# Fitting a nanobody to an LprI-domain protein

A tryptophan on one helix was the landmark of this site, a broad aromatic face with aliphatic side chains nearby and a cluster of aspartates further along the surface. The target was a lysozyme inhibitor LprI N-terminal domain-containing protein from Microbulbifer thermotolerans, and the binder was a 122-residue nanobody.

Target sequence: MKKILLFLSVMSANSACAFNIDEIDKECSKGLIDEMLSCYQSYNDELDELIKEKIEDAKVNYENPKLAIDTQPLWESYINKWCSGRNRLSGGWGQLVYYNCIVDHKIMRLEQLNKYYCTDNGCGKKI

Starting nanobody: QVQLQESGGGSVQAGGSLTLSCAASGYTIKDYIMGWFRQAPGKENEGVAAISRHDGSTTYADSVKGRFTISRDNAKDTVYLRMNSLKPEDTAIYYCASLRLYTSKYPAEEYWGQGTQVTVSS

Computed backbone of the complex, before any changes:
């Protein structure tokens, strides 16, 4: 009951706006560097799980899952280079800038996957 | 030209007090996390205090809790570090820094001051 209800609640309520970098910034911009970093890393972990779940959903329920499967490692390599190349700090602030960038890109990837593997007619769901 | 400039450093006896100031020019600090860092000879850079941009909440390294107070004046674009009950181990170069994380409105930005020396003699 609780797991099914949580899943339906997340999917039915504000799935297009479930994650917002502006709201994450407000929540995570408190405390010392280590506390801020921990906050962003928690969102990173949650987004990783949701992206993984969506790709598994695509494998089972959609006609073109290879688009997500084949692009995922390329996209991961891209955001690592992009987010590392934009920060010139080492230590805690450098890691904070990196994870802030990573979380923002993972939000966009989840939105992209949800948009392509949508629930409406014409989304390529298996019949 | 964007700059952060620290001032108020100097020499003081153990148990004394100093107040550091950090003035920003070329930008406004209201949207930035502000922090003080220090580096003693032969040691790595250490975060000392930070003050959030949203609610003005402050945090401190354990080594300075109860002795140091960070504050900000957004109207003057200035951040302060009041240091009381100073100890010889507080001797370091103190750096002010500002950080704005990436948002839908702004790119990430960071600025550092050049540092001010604080020396605490026994």
């Amino acid at each position: 009951m609780k797991k099914i209800l949580l899943f339906l609640s997340v999917m039915s309520a504000n799935s297009a706006c479930a994650f917002n970098i502006d709201e994450i910034d407000k929540e995570c911009s408190k405390g010392l560097i280590d506390e801020m970093l921990s906050c962003y890393q928690s969102y990173n972990d949650e987004l990783d799980e949701l992206i993984k779940e969506k790709i598994e959903d695509a494998k089972v329920n959609y006609e073109n899952p290879k688009l997500a499967i084949d692009t995922q490692p390329l996209w991961e390599s891209y955001i690592n280079k992009w987010c590392s190349g934009r920060n010139r700090l080492s230590g805690g602030w450098g890691q904070l800038v990196y994870y802030n960038c990573i979380v923002d890109h993972k939000i966009m990837r989840l939105e992209q996957l949800n948009k392509y593997y949508c629930t409406d007619n014409g989304c390529g769901k298996k019949i | 030209q964007v700059q952060l400039q620290e001032s108020g450093g100097g020499s003081v006896q153990a148990g004394g007090s100093l107040t550091l100031s950090c003035a920003a020019s070329g930008y406004t600090i209201k949207d930035y996390i502000m922090g003080w860092f220090r580096q003693a000879p032969g040691k790595e850079n250490e975060g000392v205090a930070a003050i959030s941009r949203h609610d003005g909440s402050t945090t401190y390294a354990d080594s300075v809790k109860g002795r140091f107070t960070i504050s900000r004046d957004n109207a003057k674009d200035t951040v302060y570090l009041r240091m009381n009950s100073l100890k010889p181990e507080d001797t370091a170069i103190y750096y002010c820094a500002s950080l704005r994380l990436y948002t839908s409105k702004y790119p990430a930005e960071e600025y550092w001051g050049q540092g001010t020396q604080v020396t605490v003699s026994s």

Every structure and binding change here came from prediction, and none was measured. Numbering is sequential along each chain, with no antibody scheme applied.

At the start, the binder's F37, A97 and L99 surrounded that tryptophan, target W93, while binder L101 lay against target Y40, L96, V97 and N100. Binder R53 formed a salt bridge with target D25. Each round edited the incumbent, the best nanobody so far.

## Round 1: Y102T+S104W

The Y102T+S104W mutant was predicted to bind less well. In CDR3, Y102 had rested against target D104 with a backbone hydrogen bond to target N100, and S104 had hydrogen-bonded to target D22 through backbone and side chain. The variant could not be placed reliably, so its contacts are unknown, though a bulky indole seems a poor substitute for a small hydroxyl beside an aspartate. Both edits were dropped.

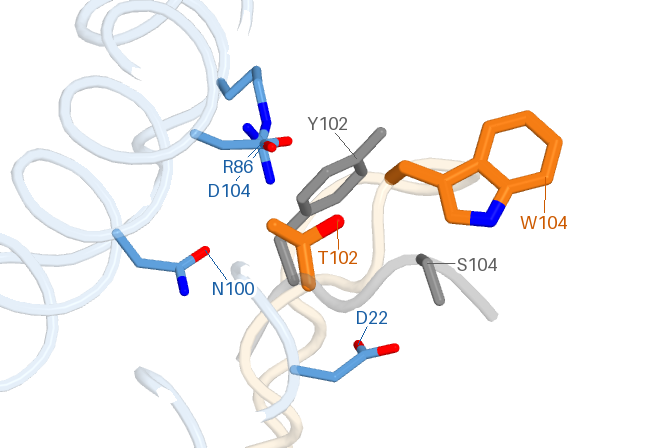
Y102T+S104W near target D22, N100 and D104, with old side chains gray, new ones orange and target residues blue. The close-ups each come from a single predicted structure, whose polar contacts are dashed; only those that persist from model to model count as bonds in the text.

## Round 2: L99I+E110Y

For L99I+E110Y, we'd expect weaker binding than the incumbent's. Both positions are in CDR3, where L99 had touched target W93 and L96, and E110 had only grazed target R88 and L89. Again no trustworthy placement emerged, leaving no contacts to explain the loss. The starting design stayed.

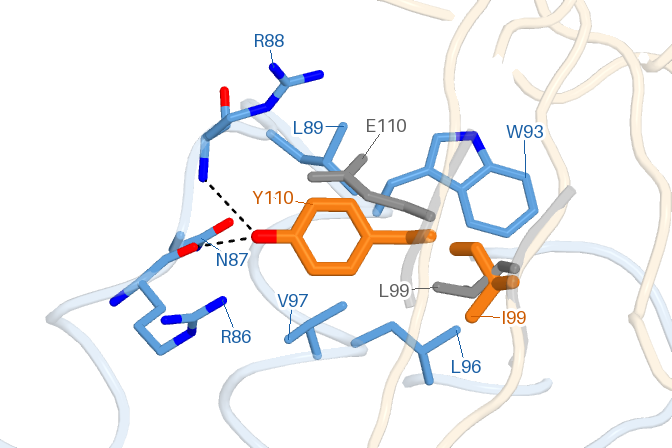
L99I+E110Y near target R88, L89, W93 and L96.

## Round 3: T59S+A97S

T59S+A97S enhanced predicted binding. In CDR2, S59 kept threonine's contact with target L32 but lost the one with target G31. In CDR3, S97 stayed against target W93 and added a hydrogen bond that alanine's methyl could not make. The binder's I33 also reached that tryptophan. A better fit around the indole may explain the gain, but the edits were not separated, and both entered the incumbent.

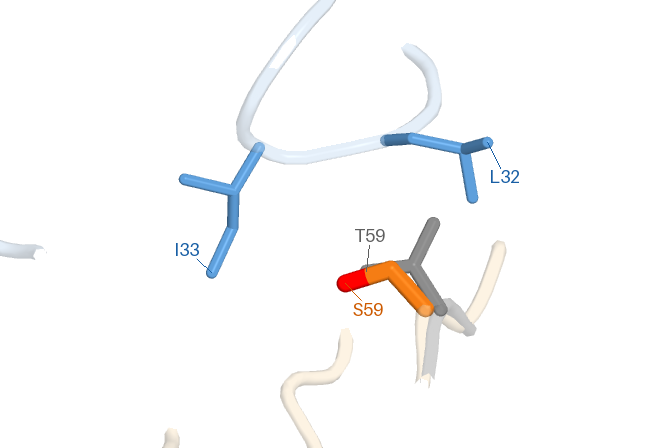
T59S beside target L32 and I33, with the old binder laid onto the new pose.

## Round 4: R53K+Y102F

With R53K+Y102F applied, binding was predicted to be maintained. Lysine preserved CDR2's salt bridge to target D25. F102 kept the backbone hydrogen bond to target N100, while its other contacts shifted from target N100 and C101 to D104. Apparently another cation could serve at 53, and the hydroxyl at 102 was dispensable. With no gain, neither edit was kept.

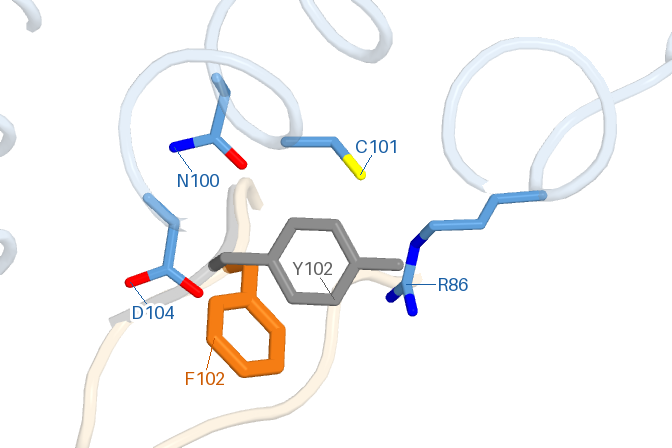
Y102F near target N100, C101 and D104.

## Round 5: H54Y+Y102L

The binder bearing H54Y+Y102L outperformed the incumbent in the prediction. CDR2's H54 had only brushed target S29, whereas tyrosine lay along target K26 and S29 and hydrogen-bonded to D25, a good use of a ring tipped with a hydroxyl. L102 retained the backbone bond to target N100 and moved from target N100 and C101 to lie against I21 and D104. Either edit could have helped, even though binder S59 lost touch with target L32. Both were carried forward.

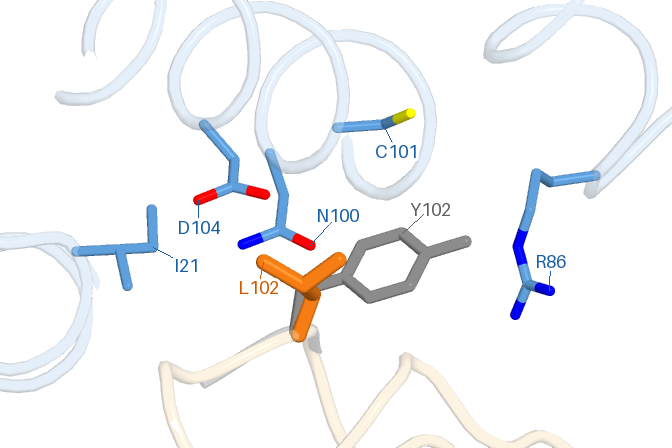
Y102L near target I21, N100, C101 and D104.

## Round 6: L99G+L102V

L99G+L102V gave a far worse predicted binder. L99 had covered target W93 and V97, but glycine scarcely reached the tryptophan. The shorter V102 kept its backbone bond to target N100 and its contact with D104, yet lost target I21. Giving up hydrophobic contact at both positions probably accounted for the drop, and the incumbent stood.

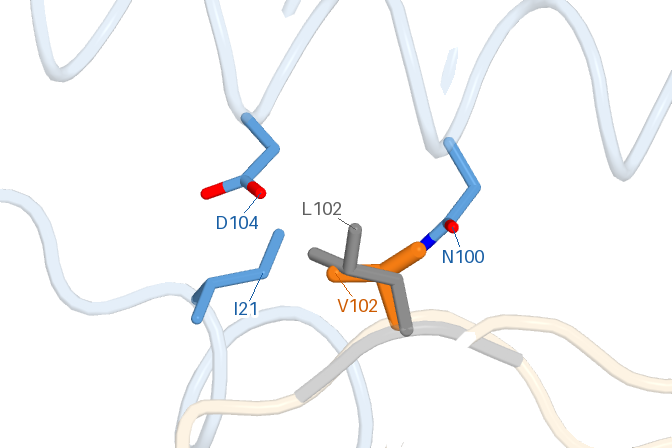
L102V near target I21, N100 and D104.

## Round 7: I33R+E110L

The I33R+E110L mutant showed enhanced binding in the model. In CDR1, arginine gave up isoleucine's contact with target W93, kept target M36 and hydrogen-bonded to the backbone of target G31. E110 had been touching target W93; leucine touched both W93 and L89, greasy neighbours that should suit it better than a carboxylate. Binder S59 also gained a hydrogen bond to the G31 backbone. Binder S97 lost its bond to W93, so that bond was evidently not essential. The pair joined the incumbent.

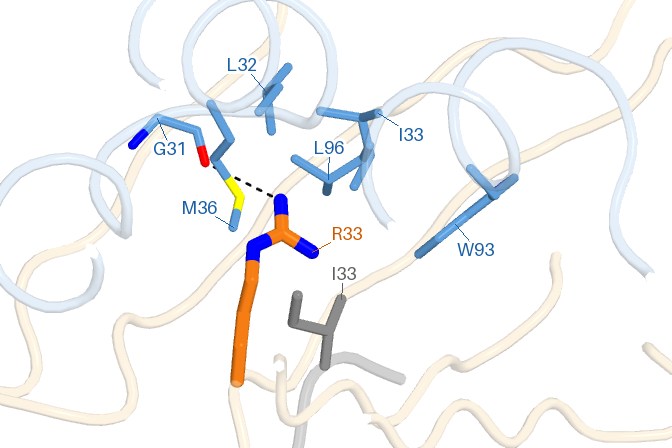
I33R near target G31, M36 and W93.

## Round 8: R33T+Y54H

For R33T+Y54H, we'd expect binding to be weaker. Threonine touched target W93 but lost arginine's contacts with target G31 and M36. Histidine still hydrogen-bonded to target D25 and touched K26, but no longer reached S29. Binder L110 picked up target V97, while framework W112 left target L89. The shorter side chains probably held the target's 29–32 loop less well, and neither was kept.

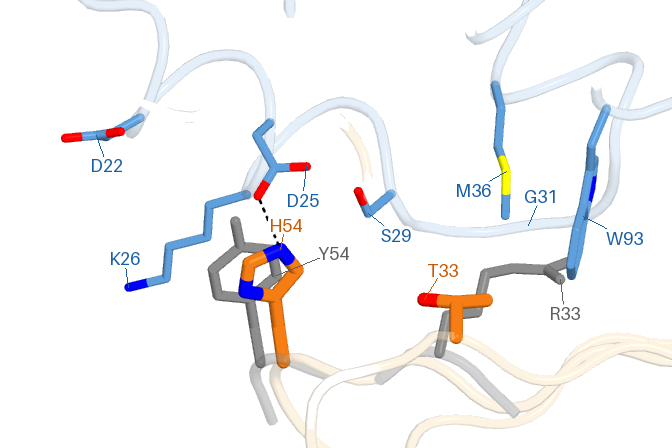
R33T+Y54H near target D25, K26, S29, G31, M36 and W93.

## Round 9: Y54H+S97M

Y54H+S97M sharply diminished predicted binding. This time H54 kept only target K26, losing D25 and S29. M97 touched target W93 as serine had, but binder L110 lost that tryptophan and binder L101 lost target V97. Although binder R33 gained a hydrogen bond to the target's S29 backbone, methionine may have crowded a space better suited to a small residue. Its effect could not be separated from the histidine's, and both were discarded.

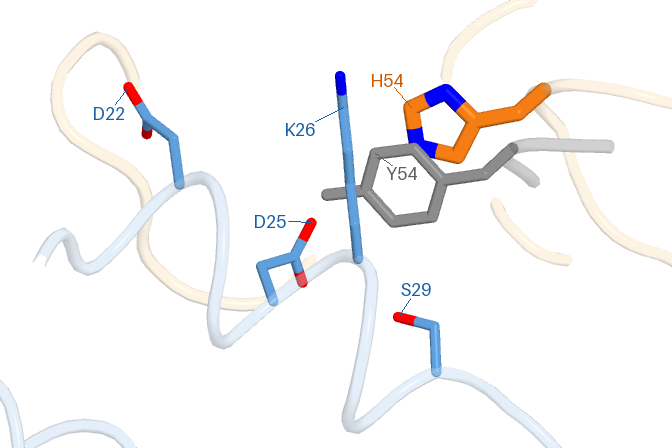
Y54H near target D25, K26 and S29.

## Round 10: Y54E+L99Y

With Y54E+L99Y applied, predicted binding was greatly reduced. Glutamate kept none of tyrosine's contacts with target D25, K26 and S29, perhaps being repelled by the aspartate. Y99 retained target W93 and added M36, but binder L101 lost target V97, suggesting that the larger ring disturbed its neighbours. The incumbent was unchanged.

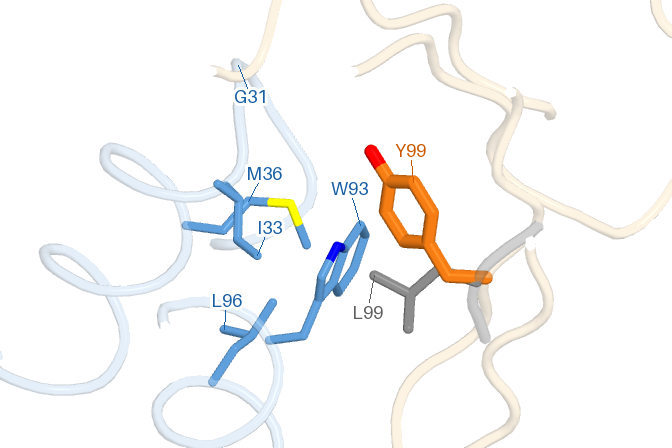
L99Y near target M36, W93 and L96.

## Round 11: D55N+T103R

The binder bearing D55N+T103R fell far short of the incumbent in the model. Position 55, in CDR2, had no lasting contact with either side chain. In CDR3, T103 had simply rested against target D25, whereas arginine formed salt bridges to target D25 and D104 and a hydrogen bond to N100. However, binder R53 and Y54 both lost D25. The new arginine appeared to compete for an aspartate already in use, and the edits were dropped.

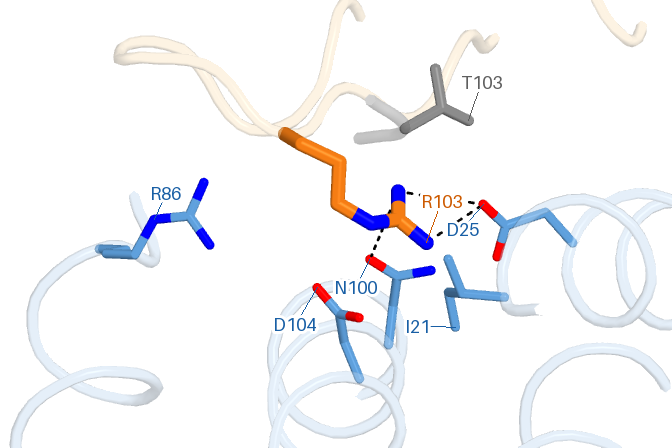
T103R near target D25, N100 and D104, with the old binder laid onto the new pose.

## Round 12: T103A+P107V

T103A+P107V made a worse predicted binder. A103 touched target I21 and D104 and made a backbone hydrogen bond to target D25, while CDR3 position 107 only skimmed target R86, before and after. Binder D55 gained a salt bridge to target K30, and binder L99 reached target M36. Yet binder R53 and Y54 again lost D25, which the gains apparently could not offset. Neither edit was retained.

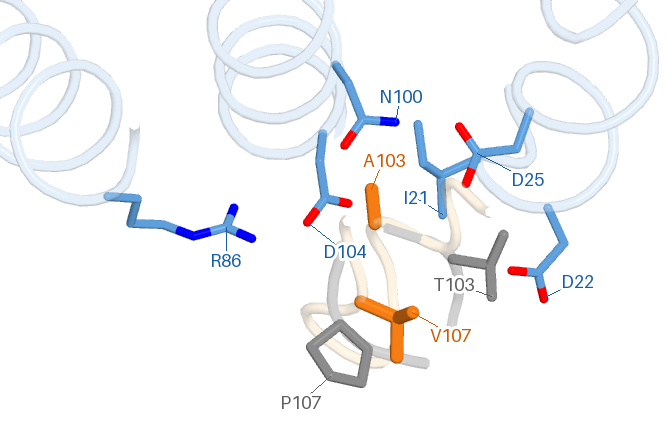
T103A+P107V near target I21, D25, R86 and D104.

## Round 13: R33E+L110M

Predicted binding was much diminished in the R33E+L110M mutant. Glutamate touched target M36 and W93 but, lacking arginine's donor groups, lost the hydrogen bond to the target's G31 backbone. Binder S59 lost its G31 bond too, and binder Y54 left target D25. Methionine gave up target L89 and W93 for a glancing contact with V97. Polar and hydrophobic contacts thus suffered together, and the incumbent stayed.

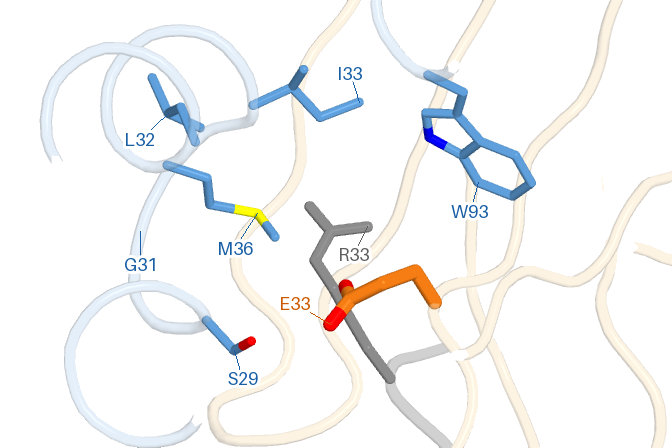
R33E near target G31, M36 and W93.

## Round 14: Y54K+L102D

For Y54K+L102D, we'd expect far weaker binding. In place of tyrosine's contacts, K54 put a positive charge near target K26. D102 lost leucine's contacts with target N100 and D104 and put a negative charge near target D22. Both repulsions probably hurt. Binder R53 lost its salt bridge, L99 traded target W93 for M36, and L101 lost target V97, while T103 gained target I21 and a backbone bond to D25. The pair was discarded.

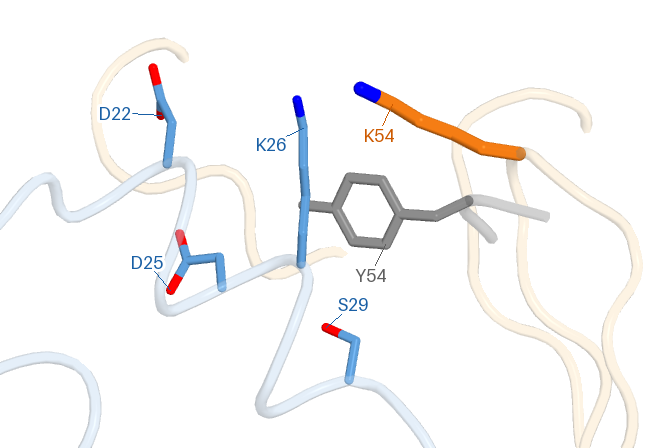
Y54K near target D22, D25, K26 and S29.

## Round 15: R33Y+A108F

R33Y+A108F greatly reduced predicted binding. Tyrosine reproduced arginine's contacts with target G31 and M36, and binder S52 gained a hydrogen bond to the target's S29 backbone. In CDR3, A108 had been at the fringe of target V97 and N100, and phenylalanine pressed against V97. Meanwhile, binder S97, L101 and W112 lost target W93, V97 and L89, respectively. The added bulk may have pried this hydrophobic face apart, though neither ring was tested alone. Neither was kept.

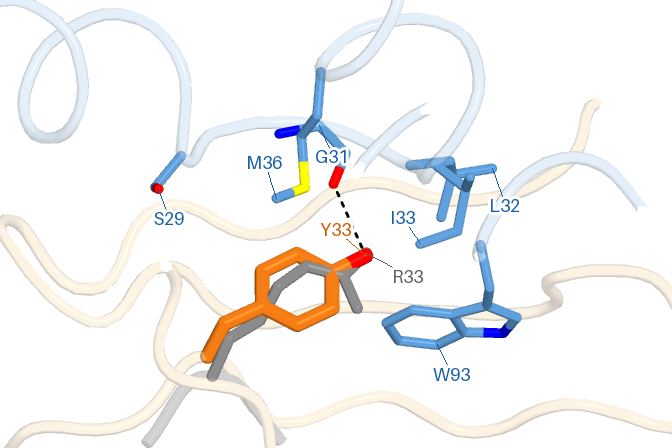
R33Y near target G31, M36 and W93.

## What the target wants

The best design was the one from round 7, carrying I33R+H54Y+T59S+A97S+Y102L+E110L. It was predicted to bind far better than the start, with moderate confidence in the modelled interface.

Final nanobody: QVQLQESGGGSVQAGGSLTLSCAASGYTIKDYRMGWFRQAPGKENEGVAAISRYDGSTSYADSVKGRFTISRDNAKDTVYLRMNSLKPEDTAIYYCSSLRLLTSKYPAELYWGQGTQVTVSS

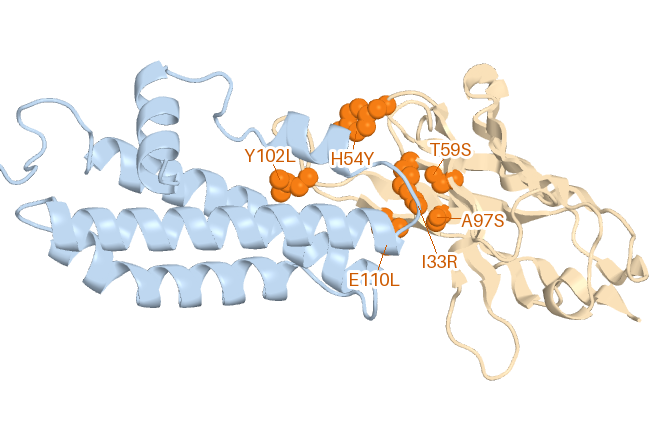
The final complex, with the target pale blue, the binder pale orange and side chains that differ from the start as orange spheres.

Since edits always came in pairs, single-position preferences remain inferences. The predictions favor a snug, mostly hydrophobic collar around target W93 and L89, built from binder F37, a small residue at 97, leucines at 99 and 110, and W112. Binder L101 covered target Y40, L96, V97 and N100. Beside it, an uncharged residue at 102, leucine in the best design, held target N100 through its backbone.

On the polar side, they favor a cation at binder 53 and tyrosine at 54 sharing target D25, with threonine kept at 103. Binder S104 suited target D22, while R33 and S59 hydrogen-bonded to the backbone of target G31.

The predictions argue against charge at binder 54, acids at 33 or 102, glycine at 99, and added bulk at 97, 99, 104 or 108. They also disfavor new contacts that come at the cost of CDR2's hold on target D25.